How does a small protein hold a surface that is part charged and part greasy? The site considered here, on an ArpU family phage packaging/lysis transcriptional regulator from Enterococcus, has a helix studded with glutamates beside loops rich in aromatic residues. A binder has to cover the nonpolar side chains while leaving the charges with water or a suitable partner.

The target sequence: MLQFDYDKKQTQKNVKDFLRYGRKIRNMYQSSLSIRSSSNYSLAPSYGNGGHSDRVERAAMIRIEAQEEWKEIEAALNLMNDPNKTIIKQKFLSSDIPSDIECYMEMGLSSSAYYRLVPKALEEFAFCYRGGELVAWTY

The starting design, a 75-residue minibinder: SESSIVALLAQNMKAYIQRFPQRLRRYVEAAAQSDGPSSRLIRRYIRRMLARFRRWKRRNLPNLLPQLRRILRRQ

This is the structural model for those sequences.
């Protein structure tokens, strides 16, 4: 008998908000655009002195954080089961977000089955991601 | 279905706790083997990673661990 007290609606919202960032994280990681310049120019002398150095450092930190977050998203997806895993990947993490109709037609689901599964897929992701960080516990 | 969610959470929390020291060690070693600017960046990330893990422990372990232990012992 399961006795977890958590707010299902808030958990679903937390996952939706997080996966919006997850799309941005995937794009940064997959693009693999180097923060390093591809120019043969040496960096400006002020890189150690503030302004430019701070921006370069912030950009590099954001890239490290994106790489580690994507690893955590992948780890969560690897714990998930279909069809919920596919819903998260296609509806919430695609580069081109499909309509709900496009999503369930491509998955071969009826509309009623799809709309019942989406909330469950969001909650399953929350239970698979970073030890439950997105779960809205009510204790 | 609910027993499946319990199993997923228990497995996820266990794996998260177990992989954290290995990940921390990798970044500590990388910082030690990097020159000044790269080492400084990596040490800043280490501090953020530690803060996040401590916050996770404070929020989740005291309230959930006893319940997870009870549920898992029944299974």
């Amino acid at each position: 008998m399961l006795q977890f007290d958590y707010d299902k609606k808030q958990t679903q919202k937390n996952v939706k908000d997080f996966l919006r960032y997850g799309r941005k994280i995937r794009n940064m990681y997959q693009s693999s655009l180097s923060i390093r310049s591809s120019s043969n120019y040496s960096l400006a002398p002020s890189y150690g002195n503030g302004g430019h150095s701070d921006r370069v450092e912030r950009a590099a930190m954001i890239r490290i954080e994106a790489q580690e977050e994507w690893k955590e998203i992948e780890a969560a997806l690897n714990l998930m089961n279909d069809p919920n895993k596919t819903i998260i990947k296609q509806k919430f993490l695609s580069s081109d977000i499909p309509s709900d109709i496009e999503c369930y037609m491509e998955m071969g689901l009826s509309s009623s089955a799809y709309y019942r599964l989406v909330p469950k897929a969001l909650e399953e992701f929350a239970f698979c991601y970073r030890g439950g960080e997105l779960v809205a516990w009510t204790y | 279905s609910e027993s499946s969610i319990v199993a997923l959470l228990a497995q996820n929390m266990k794996a998260y706790i177990q992989r954290f020291p290995q990940r921390l060690r990798r970044y500590v070693e990388a910082a030690a083997q990097s020159d000044g600017p790269s080492s400084r960046l990596i040490r800043r990330y280490i501090r953020r990673m530690l803060a996040r893990f401590r916050r996770w422990k404070r929020r989740n372990l005291p309230n959930l661990l006893p319940q997870l232990r009870r549920i898992l012992r029944r299974q």

All structures and outcomes here come from a structure prediction model, so real binding may differ.

The binder lays two helices across the site. Its L5-to-N12 stretch, which starts with I5 in this sequence, meets the region around the target's F4, F127 and C128, while its second helix runs from the target's E57 to W137 and Y139. Every mutation is in the binder, and each design is made from, and compared with, the best design so far.

The first design combines E2P and R59E, and the calculation disfavors it. Originally, E2 only grazes the target's L2, and R59 its E133. After the change, the model cannot place the binder reliably. A new glutamate near E133 could be repelled, but this design alone cannot say which mutation is responsible.

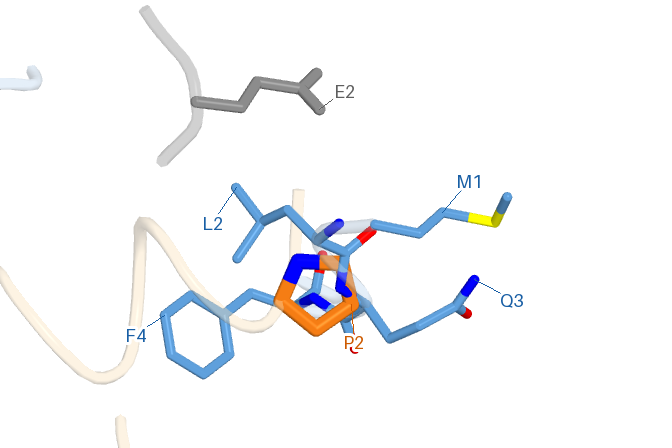
E2P beside the target's M1, L2, Q3 and F4, with the old side chain gray, the new one orange and target residues blue. Only one of the repeated predictions is pictured each time, with dashes for its possible hydrogen bonds; the text goes by what most predictions agree on, which may be fewer bonds.

L9N, in the first helix, is disfavored. The leucine rests against the target's F4 and F127, and with asparagine there is no dependable pose. The two side chains are similar in size, but an amide needs hydrogen bonds that these aromatic rings would be poor at supplying.

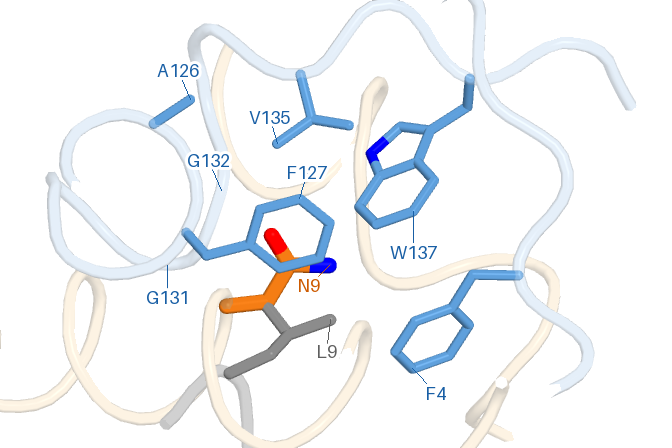
L9N with the target's F4, F127 and W137.

The calculation disfavors L41F, in the second helix. L41 fits against A60, M61 and I64 on the target's helix, and the variant has no well-defined placement. Phenylalanine keeps the position nonpolar, so the likely trouble is a rigid ring too bulky for the space.

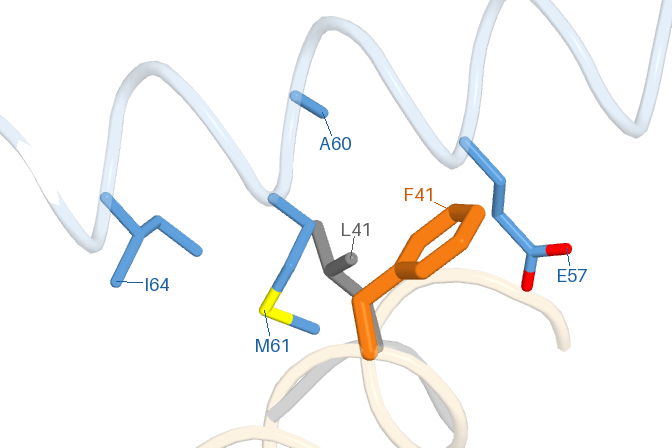
L41F with the target's E57, A60, M61 and I64.

E2P on its own is favored and becomes the best design so far. Where glutamate brushed the target's L2, proline lies against its M1. A nonpolar ring suits a methionine neighbor, and proline is well tolerated at the start of a helix. The result also points to R59E as the liability in the earlier pair.

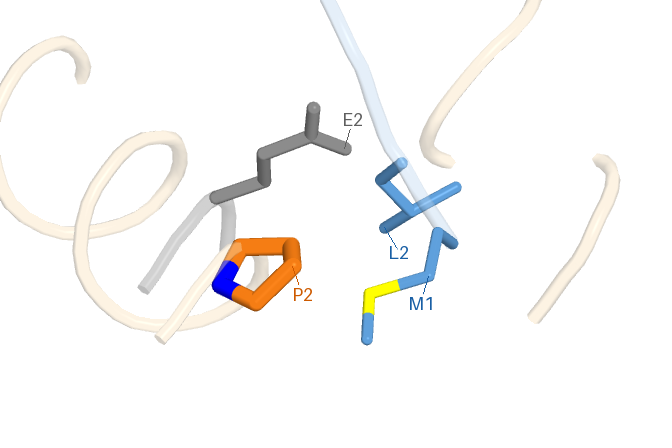
E2P next to the target's M1 and L2.

Next comes L64I, which the calculation favors, so it joins E2P. Leucine touches the target's W137, whereas isoleucine reaches F4 and Y139 as well. The two residues have the same atoms, but moving the branch closer to the backbone seems to give a better fit among these rings.

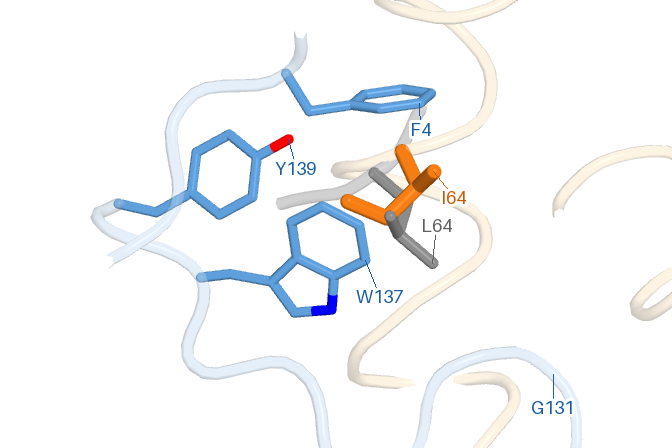
L64I among the target's F4, W137 and Y139.

A design with L9M, R23L, L41F and R48H is strongly disfavored, and its position on the target is uncertain. It gives up R23's salt bridges to the target's E68 and E72 and R48's to E65. It also alters L9, which now contacts the target's W137 as well, and repeats L41F, already disfavored alone. The blame cannot be divided among them.

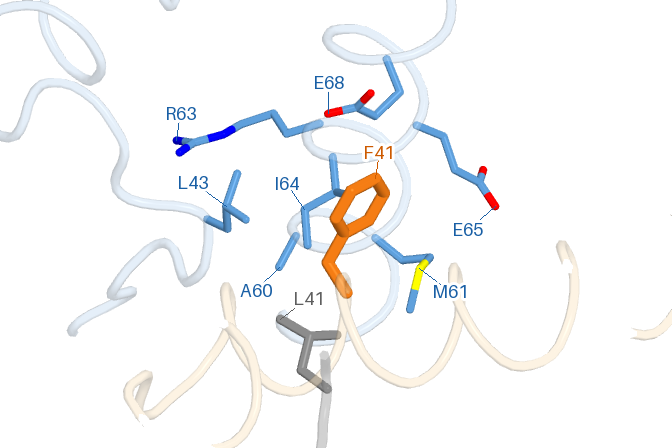
L41F with the target's A60, M61, I64 and neighboring residues.

I64Y is heavily disfavored by the calculation. Isoleucine's contacts with the target's F4, W137 and Y139 give way to an unresolved pose. An aromatic neighborhood does not always welcome another ring: tyrosine is much larger and carries a polar hydroxyl, and it probably cannot fit where leucine and isoleucine do.

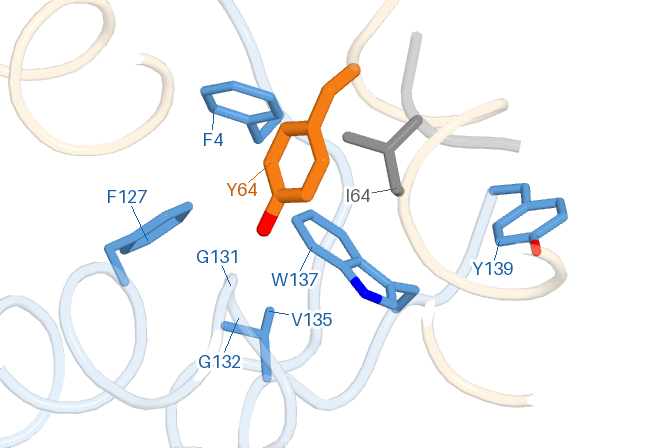
I64Y with the target's F4, F127, W137 and Y139.

With L9V, the design is again strongly disfavored. Leucine spans the target's F4, F127 and W137, while the valine variant has no reliable placement. Valine is shorter and less comfortable in a helix. Taken with L9N, this suggests that the position needs leucine's reach as well as its nonpolar character.

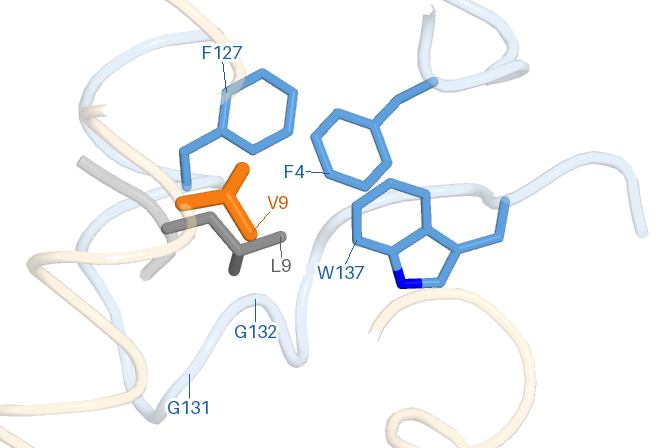
L9V with the target's F4, F127 and W137.

The calculation disfavors I42L by a wide margin. The binder's I42 touches the target's A44, and with leucine the model no longer settles on a pose. That modest contact does not explain so large an effect, though a change in how the binder's own helices fit together is possible.

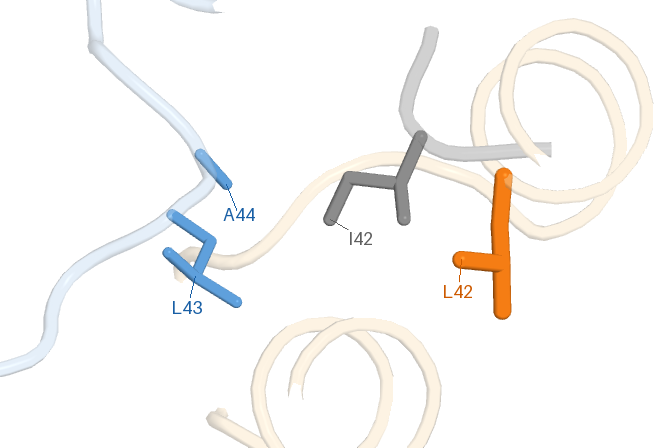
I42L beside the target's L43 and A44.

I5L, Y27K, L41V and P66R arrive together, and the design is favored. L5 keeps isoleucine's contact with the target's F127. Y27 had rested against the target's L43, I64 and E68, donating a hydrogen bond to E68; lysine trades this for a salt bridge to the same glutamate. The smaller V41 keeps the target's A60 and M61, exchanging I64 for E57. P66 had no lasting contact, but arginine lies along the target's Y139 and hydrogen-bonds to the backbone of T138. Removing a proline may also steady the helix.

Elsewhere, the binder's P2 gains the target's Q3, R40 pairs with E57, and N63 reaches W137, while the binder's Q11 and I64 lose the target's L79 and F4, respectively. No single mutation can take the credit, and all four are carried forward.

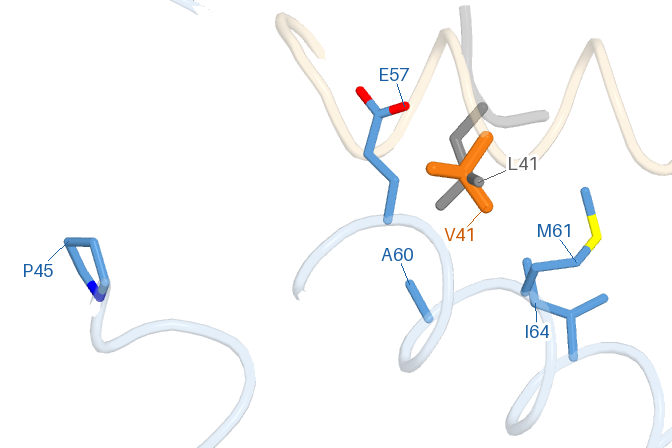
L41V with the target's E57, A60, M61 and I64.

The combination of L9V, R48Q, R66A and L68D is strongly disfavored and yields no trustworthy pose. L9V could be enough, given its result alone. The others remove R48's salt bridge to the target's E65, strip R66 of the side chain that reaches T138 and Y139, and put a charge where L68 meets the target's F4.

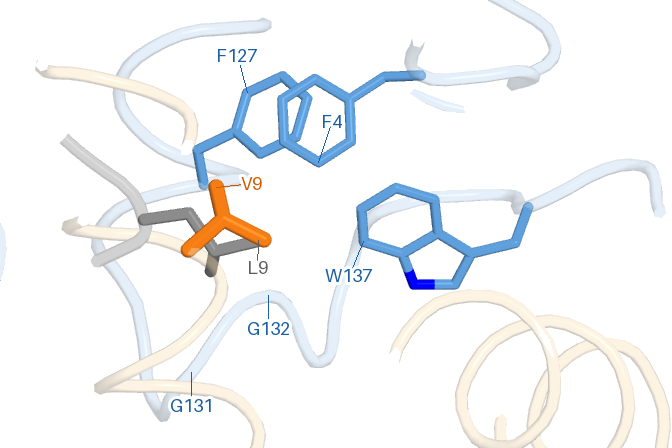
L9V among the target's F4, F127, G131 and W137.

R52K with R66H is sharply disfavored by the calculation. R52 forms salt bridges with the target's E69 and E133 and a hydrogen bond with Y129. Lysine loses these yet stays close to the positive charge of the target's R130. H66 retains the target's Y139 but not the bond to T138. Arginine's broad, branched tip can serve several partners at once, so R52K is a plausible cause, although it is not tested separately.

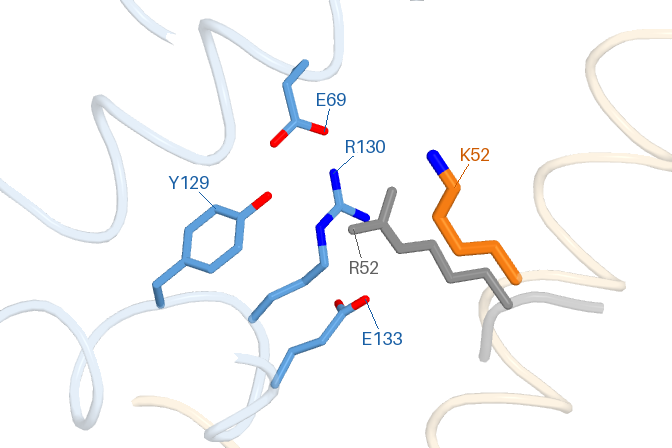
R52K with the target's E69, Y129, R130 and E133.

Pairing N60P with N63G gives a strongly disfavored design that the model cannot dock with confidence. N60 only skims the target's G132, E133 and W137, while N63 leans on W137 and Y139. Proline interrupts a helix's backbone hydrogen bonds and glycine adds flexibility, so together they may unsettle this part of the second helix.

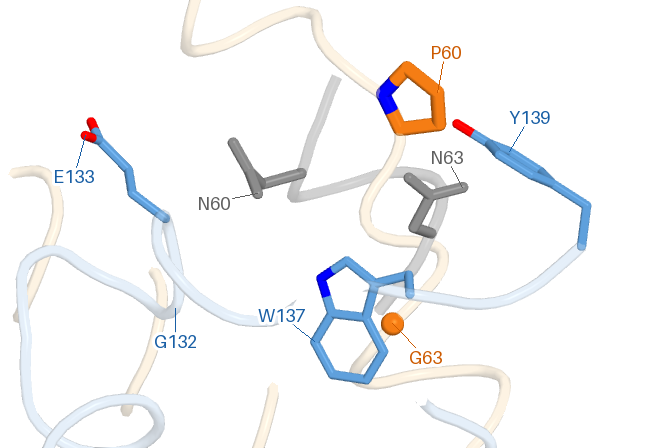
N60P and N63G near the target's G132, E133, W137 and Y139.

The calculation strongly disfavors the set Q22A, R23L, K27L and Q67H, and no clear pose emerges. Q22 has no persistent target contact, but the leucines remove the charges with which R23 and K27 pair with the target's E72 and E68. Histidine replaces a glutamine that nestles against the target's F4, D5 and W137 and hydrogen-bonds to the backbone of D5 and T138. Any of these losses could contribute.

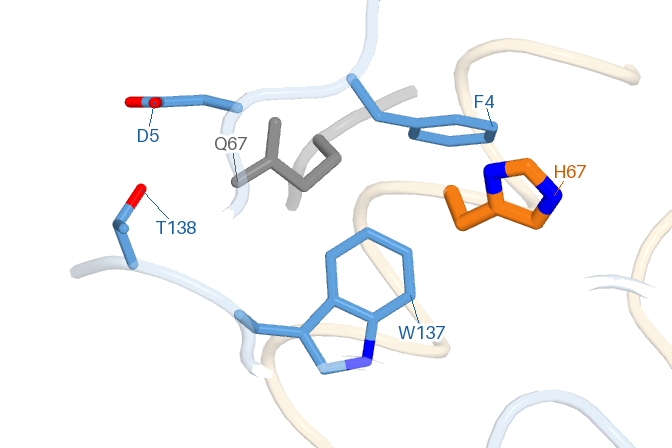
Q67H with the target's F4, D5, W137 and T138.

Q67A by itself is disfavored. Alanine keeps the target's F4 but loses W137 and the backbone bonds to D5 and T138, and R66 also lets go of T138. New contacts, from the binder's P2 to the target's L2 and a salt bridge from R70 to D5, apparently do not compensate. Glutamine seems valuable because it links loops from opposite ends of the target chain.

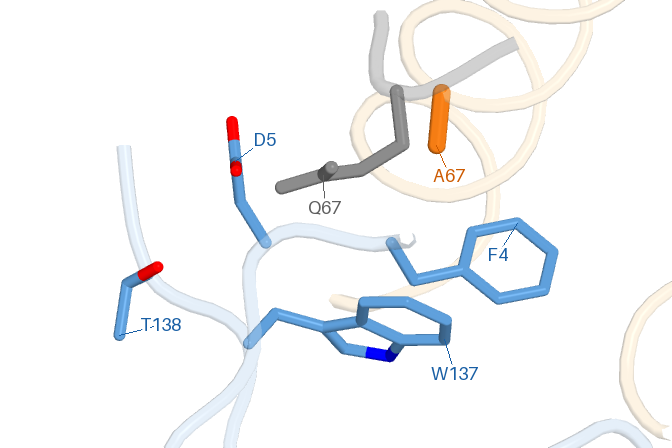
Q67A with the target's F4, D5, W137 and T138.

A design carrying L9Q, R23L, R26Q and V41T is heavily disfavored, with its placement left uncertain. Polar groups enter the nonpolar contacts at binder positions 9 and 41, and R23's salt bridge to the target's E72 is given up. R26Q removes a positive charge near the target's K71, but any benefit is hidden by the accompanying changes.

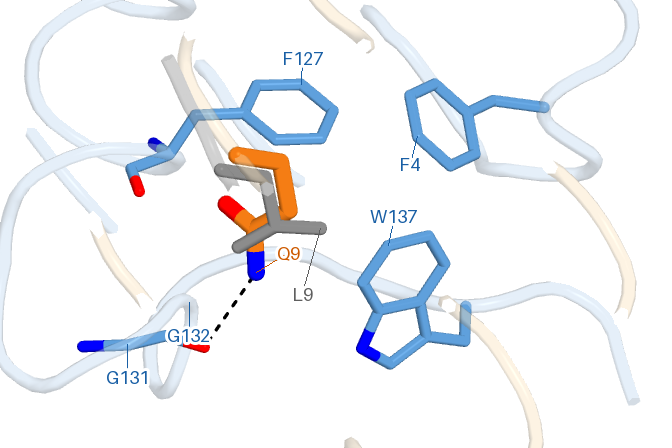
L9Q with the target's F4, F127 and W137.

For N63G alone, the calculation is strongly unfavorable. Asparagine rests on the target's W137 and Y139, whereas glycine hardly reaches Y139, and R66's hydrogen bond to T138 disappears too. Lost contact and a looser helix are both plausible reasons. The earlier pair therefore did not need its proline to fare badly.

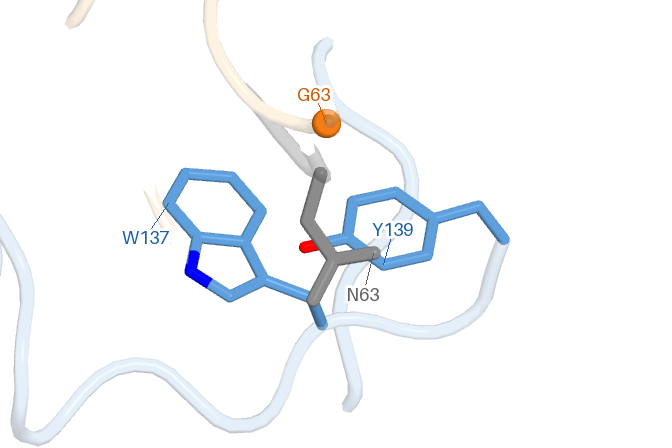
N63G beside the target's W137 and Y139.

Y45F together with N60S is favored, and both are kept. Phenylalanine covers the same target residues as tyrosine, M61, I64, E65 and E68, suggesting that the hydroxyl is dispensable. Serine, like asparagine, only brushes the target's E133 and W137. The contacts do not explain the gain or show which mutation supplies it. R66 loses its bond to the target's T138 here as well, so that bond appears not to be essential.

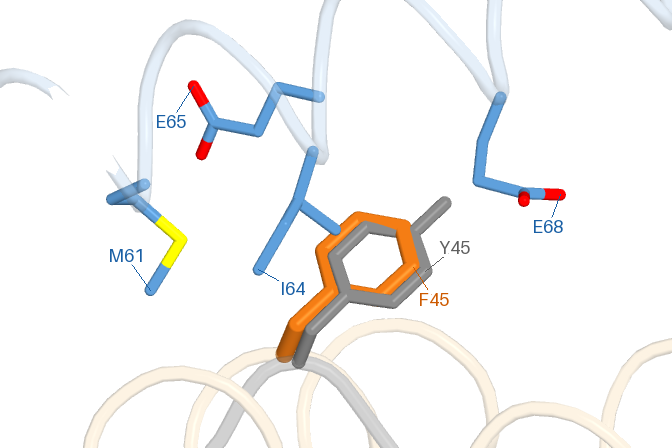
Y45F with the target's M61, I64, E65 and E68.

This is the best design overall, carrying E2P, I5L, Y27K, L41V, Y45F, N60S, L64I and P66R. The calculation strongly favors it over the start and predicts its interface with confidence.

The final sequence: SPSSLVALLAQNMKAYIQRFPQRLRRKVEAAAQSDGPSSRVIRRFIRRMLARFRRWKRRSLPNILRQLRRILRRQ

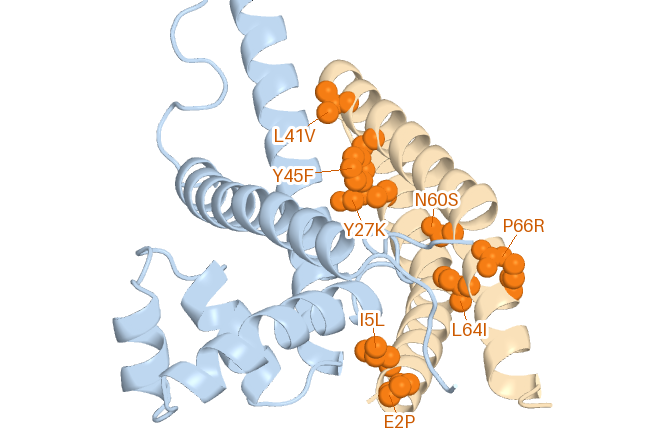
The final complex, with the target pale blue, the binder pale orange and side chains that differ from the start shown as orange spheres.

For this target, the predictions favor closely fitted aliphatic side chains against the aromatic cluster of F4, F127 and W137. That means leucine at binder position 9 and isoleucine at 64, supported by L5, V6, L68 and I71, with proline at 2 near the target's N-terminus. Beside them, the modelled interface uses amides: the binder's N12 and Q67 hydrogen-bond to exposed target backbone, and N63 lies against the target's W137.

Along the target's acidic helix, the favored design places a compact valine at binder position 41 and a phenylalanine at 45 over the nonpolar patch around M61. Positive charges surround them, with the binder's R19 and R23 facing E72, K27 facing E68, R40 facing E57, R48 facing E65, and R52 bridging E69 and E133. Evidence for these charges is less direct, since those that were tested changed only alongside other mutations.

The predictions argue against polar or shorter residues at binder position 9, large rings at 41 or 64, trimming away the side chains at 63 or 67, and probably a negative charge at 59. Even the conservative I42L is strongly disfavored, so similar chemistry is no guarantee of a similar predicted fit.